The target is a T9SS type A sorting domain-containing protein from the marine bacterium Nonlabens, and the sequence used may be only one domain of it. Domains of this kind mark proteins for export through the type IX secretion system.

Target sequence: MTTASTGEATDSSIRLYPNPAHKFIKITANNPIKSVSITEMHGRMISQTQFTGISNEQRVELAQLVSGIYFVTVKSDVGEKVEKLIVH

The binder is a nanobody of 125 residues, numbered sequentially along the chain rather than by an antibody scheme.

Starting nanobody sequence: QVQLQESGGGLVQPGGSLRLSCAASGLTSDDYLVGWFRQAPGKEREFVAMILWDDGLADYADSVKGRFTISRDNGKNTVYLQMDSLKPEDTAVYYCAAINYRLFTASSTGRGFSWGQGTQVTVSS

All structures and all verdicts on binding given here are computed; none is measured in an experiment.

The site on the target combines a strand surface with a neighbouring loop. The strands present T39, I69, F71 and K84, and the loop presents M41, H42 and G43. In the starting model, L33 of the binder's CDR1 packs against target M41 and F71. In CDR2, M50 and D59 contact M41, L52 lies against I69, F71 and K84, L57 reaches I86, and D54 and D55 both form salt bridges with K84. In CDR3, Y101 stacks on F71, F104 covers T39, G43 and F71, and A106 meets M45. Framework residues F37 and F47 rest on H42. The site is therefore largely greasy, with a positive charge at K84. Each mutant below is compared with the template, the best design so far.

The first mutant carries L57V in CDR2 and Y101T in CDR3. The affinity annotation for L57V/Y101T is a large predicted decline from the template, which stays in place. In the template, L57 packs on target I86 and Y101 on F71; in the mutant, neither new residue has a reliably modelled contact. Threonine is small and has no aromatic ring, so a weaker cover over F71 is a plausible cause, though L57V changes at the same time.

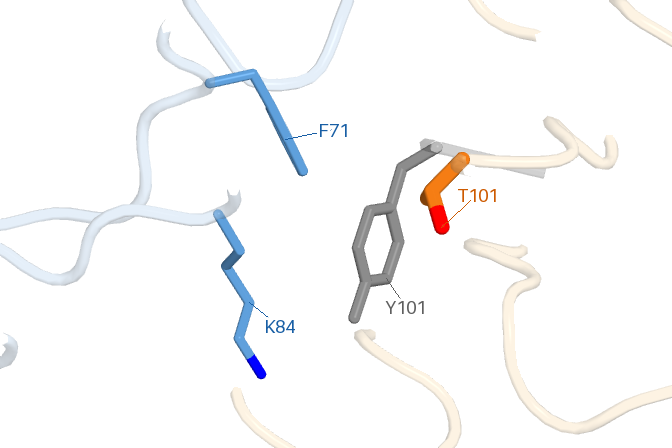
Close-up of Y101T laid onto the earlier design's pose, with the old side chain in gray, the new one in orange, and target residues F71 and K84 in blue. In every panel, a dashed line is a polar contact in that particular model; the text follows the consensus of the predictions, so the two can differ.

The next mutant combines L33Y in CDR1 with D54H and D55S in CDR2. Bottom line on L33Y/D54H/D55S: much poorer predicted binding, and the template is kept. L33 sits on target M41 and F71, while D54 and D55 each pair with K84. No dependable contact is modelled for any of the three replacements. Removing two acids that face a lysine probably costs charge pairing, but the contribution of L33Y cannot be separated from that loss.

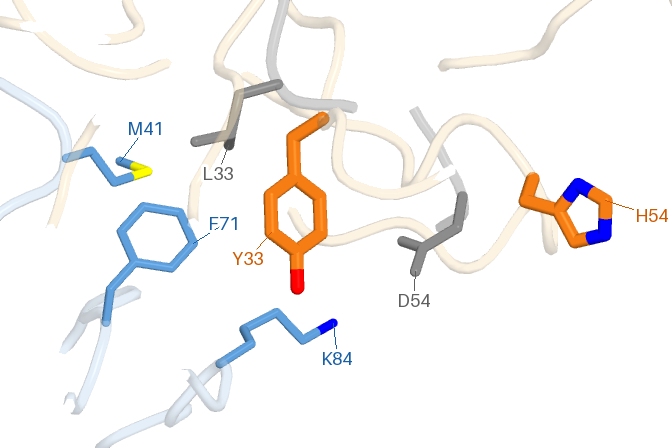
Close-up of L33Y and D54H beside target residues M41, F71 and K84.

L33E, L57N and R102K come together in the following mutant. Set against the template, the L33E/L57N/R102K variant is a weaker predicted binder of the target, so the template does not change. Here L33 packs on target M41 and F71, L57 packs on I86, and R102 of CDR3 only grazes V82 and E83. The model places none of the new side chains with confidence. A charged glutamate is a poor match for the greasy M41 and F71, which may explain part of the decline.

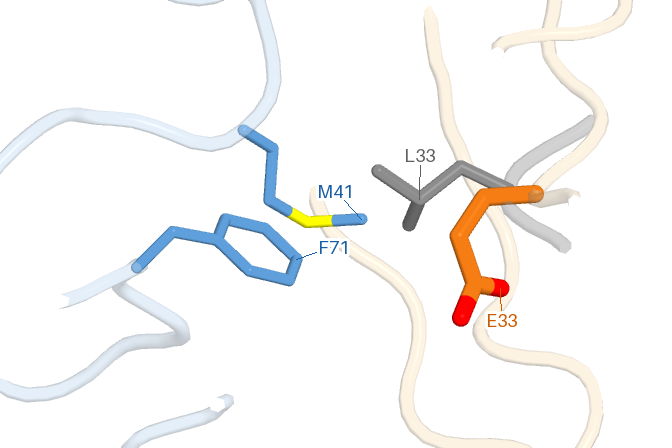
Close-up of L33E laid onto the earlier design's pose, with target residues M41 and F71.

Another mutant joins D59G in CDR2 to Y101D and R102Y in CDR3. The affinity annotation for D59G/Y101D/R102Y is a large predicted decline from the template, which again remains. D59 contacts target M41, Y101 stacks on F71, and R102 lies loosely near V82 and E83. After mutation, none of these positions has a trustworthy contact. Aspartate at 101 offers charge where F71 offers an aromatic surface, a likely mismatch, although three positions change at once.

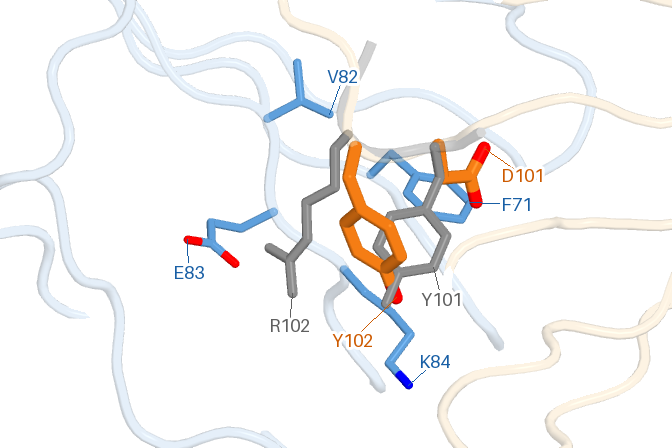
Close-up of Y101D and R102Y laid onto the earlier design's pose, with target residues F71, V82, E83 and K84.

Three CDR3 mutations follow: Y101W, L103D and S108P. Bottom line on Y101W/L103D/S108P: improved predicted binding, and this mutant becomes the template. Y101 packs on target F71 alone, whereas W101 packs on both F71 and V82. Positions 103 and 108 have no steady target contact before or after. Elsewhere, M50 gains H42 and L57 loses I86. The larger aromatic surface of tryptophan is a reasonable explanation, but the roles of L103D and S108P remain unresolved.

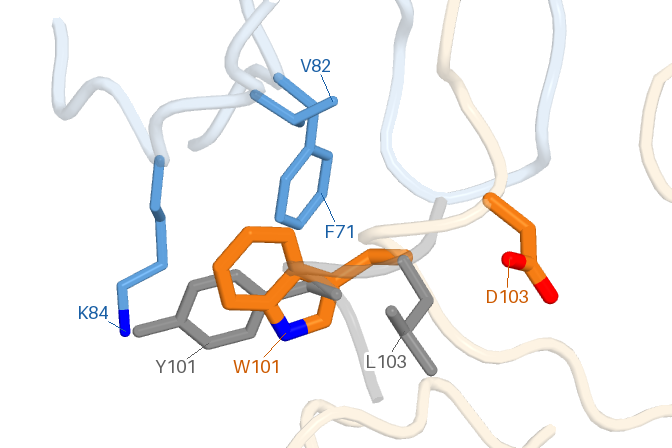
Close-up of Y101W and L103D beside target residues F71, V82 and K84.

On this new template, one mutant carries L33F in CDR1 with L52V and D54L in CDR2. Set against the template, the L33F/L52V/D54L variant is a much weaker predicted binder of the target, and it is not carried forward. L33 packs on target M41 and F71, L52 on K84, and D54 now lies only loosely by K84. The mutant yields no reliable contact at any of the three. The change of size at 33 and 52 may disturb a fitted surface, but the model does not show which mutation matters.

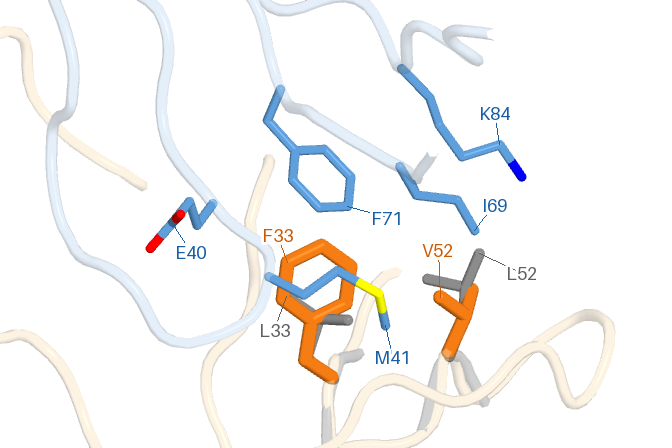
Close-up of L33F and L52V laid onto the earlier design's pose, with target residues E40, M41, I69, F71 and K84.

L33W is next, together with D54N in CDR2 and T105P in CDR3. The affinity annotation for L33W/D54N/T105P is a large predicted decline from the template, which is retained. L33 covers target M41 and F71, D54 is near K84, and T105 lightly touches T73 and E80. All three contacts lack a dependable counterpart in the mutant. Tryptophan is much bulkier than leucine and may not fit at 33, while proline could restrict the loop at 105; the two effects cannot be told apart.

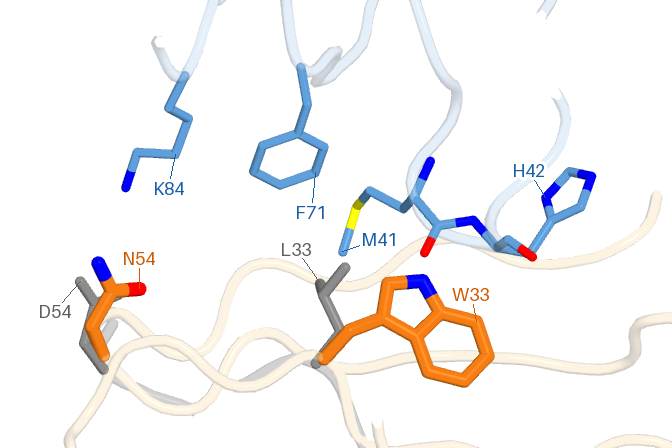
Close-up of L33W and D54N laid onto the earlier design's pose, with target residues M41, H42, F71 and K84.

Two CDR2 mutations, D54E and D59L, make up the following mutant. Bottom line on D54E/D59L: poorer predicted binding, with the template unchanged. E54 forms a salt bridge with target K84, which D54 only grazes, but D55 loses its own salt bridge with that lysine. L59 packs on M41, as D59 does. The charge pairing thus appears to be moved rather than added, and the contacts do not otherwise account for the decline.

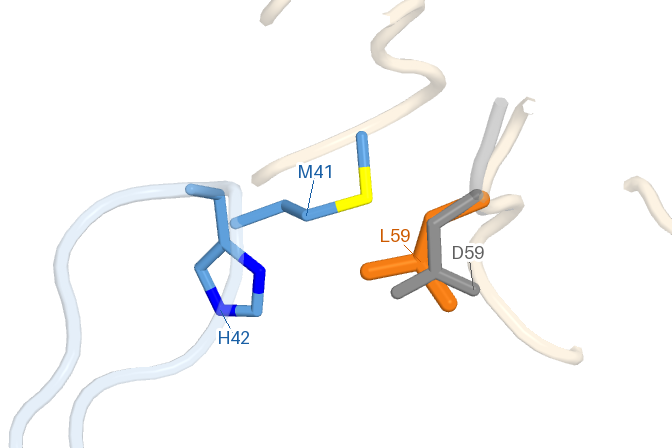
Close-up of D59L beside target residues M41 and H42.

I51P in CDR2 and F113I in CDR3 are tested as a pair. Set against the template, the I51P/F113I variant is a much weaker predicted binder of the target, and the template stands. I51 lies at the margin of target M41, while F113 packs on H42 and G43. Neither replacement is placed reliably. Isoleucine lacks the aromatic ring that F113 sets against H42, and proline restricts the backbone, so either mutation could contribute.

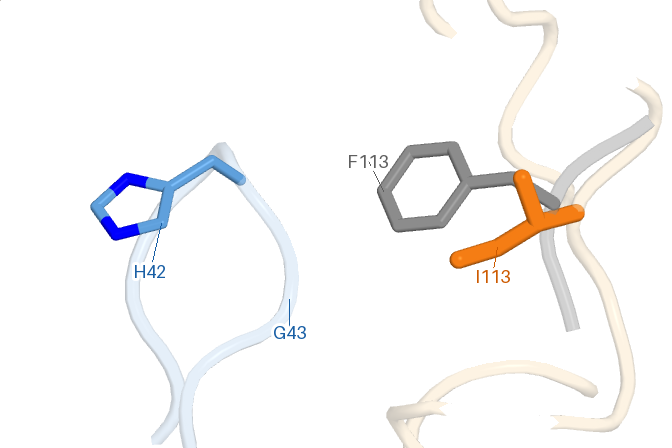
Close-up of F113I laid onto the earlier design's pose, with target residues H42 and G43.

The next mutant has L57Y in CDR2, with T105L and F113V in CDR3. The affinity annotation for L57Y/T105L/F113V is a large predicted decline from the template, which is kept. L57 now packs on target I69, T105 skirts T73 and E80, and F113 covers H42 and G43. The model supports no firm contact for the mutated residues. Valine is smaller than phenylalanine and not aromatic, so lost cover at H42 is one possible reason among three changes.

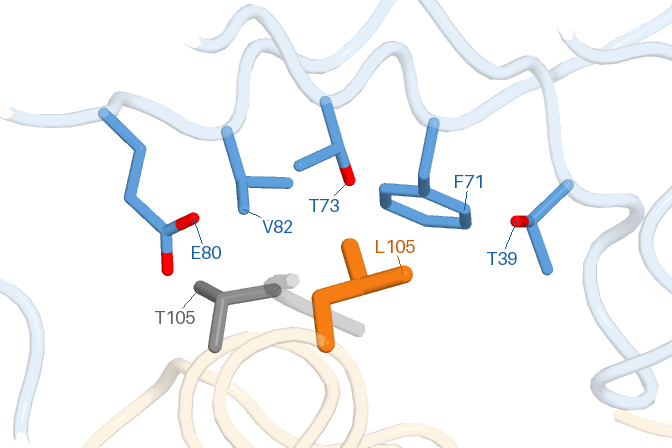
Close-up of T105L laid onto the earlier design's pose, with target residues T39, F71, T73, E80 and V82.

M50V and A58M in CDR2 are joined by A106W in CDR3. Bottom line on M50V/A58M/A106W: poorer predicted binding, so the template remains. V50 keeps target M41 but loses H42, and M58 has only a slight contact with I69 in place of one with M41. W106 packs on T39, G43 and F71, exactly the residues that F104 gives up as the pose shifts. The bulky tryptophan seems to displace an existing aromatic contact rather than add one.

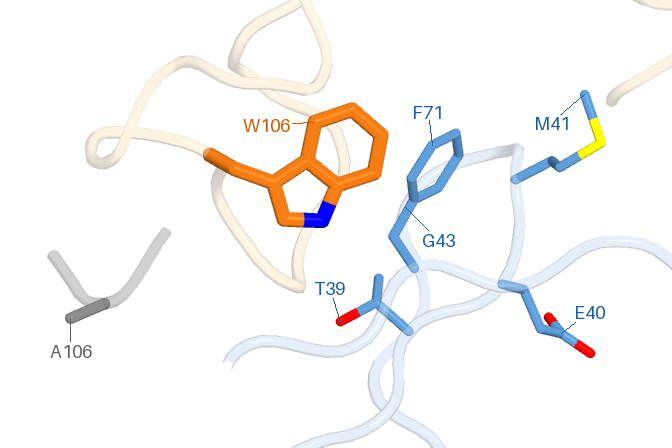
Close-up of A106W with the old binder laid onto the new pose, showing target residues T39, E40, M41, G43 and F71.

L33I, D55E and F113L span all three CDRs in the following mutant. Set against the template, the L33I/D55E/F113L variant is a weaker predicted binder of the target and is not carried forward. I33 still packs on target M41 and F71, E55 keeps the salt bridge with K84, and L52 gains M41. L113, however, has no steady contact, whereas F113 packs on H42 and G43. With the other contacts preserved, the lost aromatic cover at 113 is the likeliest reason.

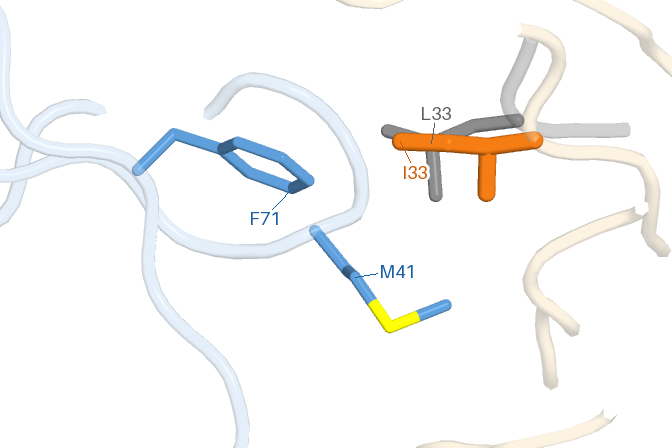
Close-up of L33I beside target residues M41 and F71.

Another mutant places L57S in CDR2 alongside T105G and G110L in CDR3. The affinity annotation for L57S/T105G/G110L is a predicted improvement over the template, and the mutant takes its place. S57 only brushes target M41 and I69, where L57 packs on I69. G105 makes a backbone hydrogen bond to T73, where T105 has just a loose contact. Position 110 touches nothing steadily in either design. The gain comes despite the loss of the D55 salt bridge with K84 and of F113 packing on H42. The new hydrogen bond may help, but no single mutation can be credited.

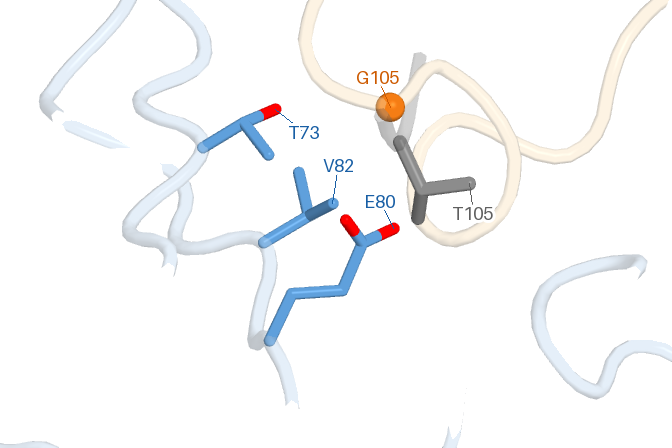
Close-up of T105G beside target residues T73, E80 and V82.

From this template, L33V in CDR1 is combined with D103L and A106S in CDR3. Bottom line on L33V/D103L/A106S: predicted binding essentially unaffected, and the template is retained. V33 keeps target F71 but not M41, and position 103 still has no steady contact. A106 gives up a backbone hydrogen bond to S37, with S106 lying loosely by E8 and E80. F113 gains H42 while D59 loses M41. These gains and losses may roughly offset each other.

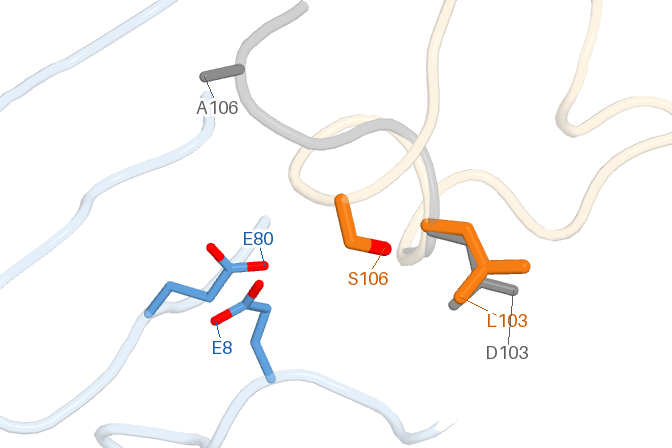
Close-up of A106S and D103L with the old binder laid onto the new pose, showing target residues E8 and E80.

N100D and F113I, both in CDR3, form the next mutant. Set against the template, the N100D/F113I variant is a much weaker predicted binder of the target, and the template does not change. Position 100 has no steady target contact with either residue. F113 lies lightly against target H42 and G43, and I113 loses even that. The missing aromatic ring may matter, but so small a change in contacts does not fully explain so large a decline.

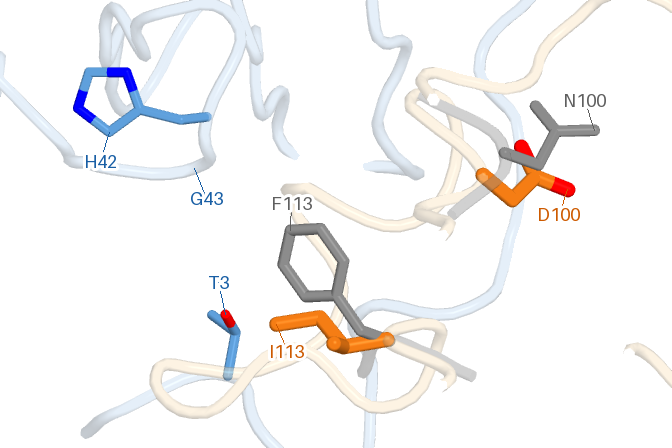
Close-up of F113I and N100D beside target residues T3, H42 and G43.

L33I returns in a mutant that also carries I51L in CDR2 and S107R in CDR3. The affinity annotation for L33I/I51L/S107R is no clear predicted departure from the template, which is kept. I33 packs on target M41 and F71 as L33 does, L51 stays at the edge of M41, and R107 remains a loose neighbour of Q48. P108 gains G43. The exchanges at 33 and 51 conserve greasy character, consistent with the small effect.

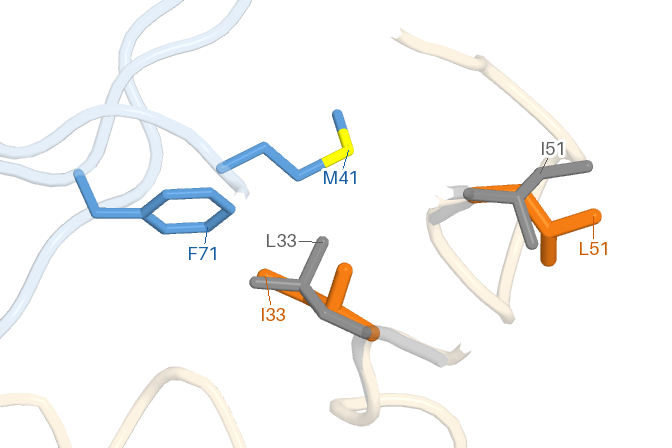
Close-up of L33I and I51L beside target residues M41 and F71.

G105D and F113I are the two CDR3 mutations that follow. Bottom line on G105D/F113I: much poorer predicted binding, with no change of template. G105 gives a backbone hydrogen bond to target T73, but D105 only grazes that residue. I113 has no steady contact, where F113 touches H42 and G43. Loss of the hydrogen bond and of the aromatic ring are both plausible causes, and the pair does not separate them.

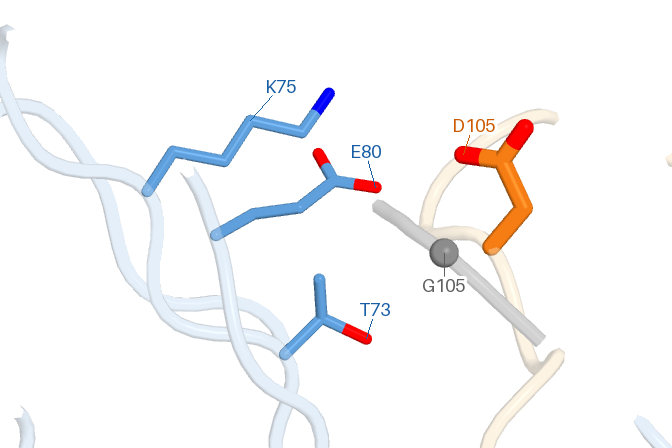
Close-up of G105D beside target residues T73, K75 and E80.

The last mutant carries D54A in CDR2 and T109G in CDR3. Set against the template, the D54A/T109G variant is a stronger predicted binder of the target and becomes the template. D54 forms a salt bridge with target K84, while A54 has no steady contact. G109 lies loosely by G43, F113 gains packing on H42, and D59 loses M41. The renewed aromatic contact at H42 may outweigh the lost charge pair, though which mutation brings it about is unclear.

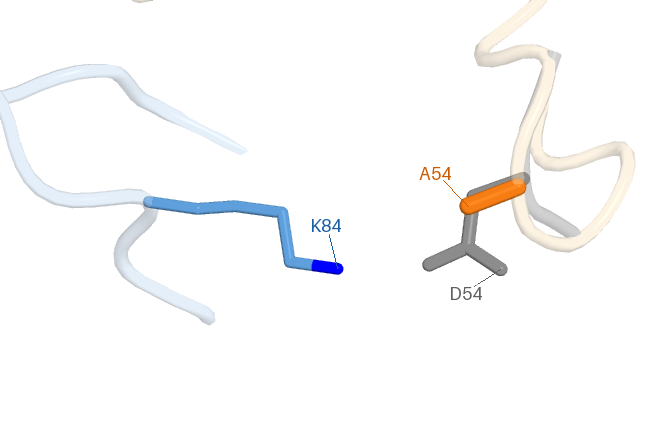
Close-up of D54A beside target residue K84.

This last mutant is the best design overall, and it is predicted to bind far better than the starting nanobody. It differs from the start by D54A, L57S, Y101W, L103D, T105G, S108P, T109G and G110L.

Final nanobody sequence: QVQLQESGGGLVQPGGSLRLSCAASGLTSDDYLVGWFRQAPGKEREFVAMILWADGSADYADSVKGRFTISRDNGKNTVYLQMDSLKPEDTAVYYCAAINWRDFGASPGLRGFSWGQGTQVTVSS

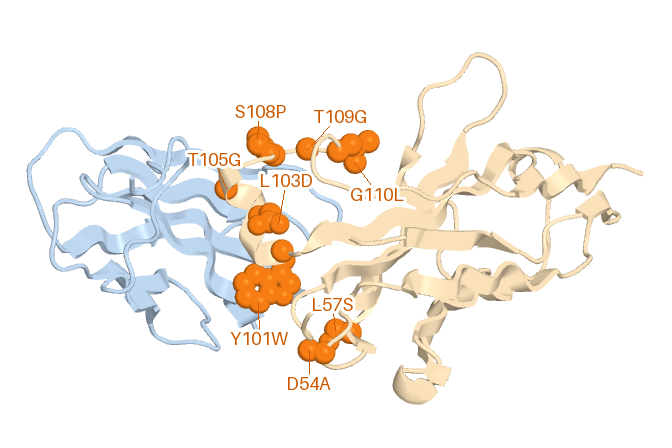
The whole final complex, with the target in pale blue, the binder in pale orange, and the side chains that differ from the start as orange spheres.

The predictions favor a binder that covers a greasy, partly aromatic patch and keeps its bulk in a few places. Position 101 needs a large aromatic side chain: in the final model W101 spans target F71, V82, E83 and K84, whereas threonine and aspartate appear only in much weaker mutants. F104 covers T39, G43 and F71, and a bulky residue at 106 that takes its place is best avoided. Phenylalanine is favored at 113, against H42 and G43; isoleucine, valine and leucine there all come with losses, though always beside other mutations. Position 33 wants a medium-sized aliphatic residue facing M41 and F71. Isoleucine and valine can be neutral there, while glutamate and the larger aromatics occur only in weaker mutants. M50 and L52 complete the CDR2 contacts with M41, H42 and K84, and framework F37 and F47 support H42.

Glycine at 105 suits the backbone contact with T73, while proline, leucine and aspartate there accompany large losses. Acids near K84 are less essential than they first appear: the best design has alanine at 54, yet histidine, leucine and asparagine fail there in earlier mixed mutants, so the surroundings probably matter. Because nearly every lesson comes from combined mutations, each is best treated as a computed preference to be tested one position at a time.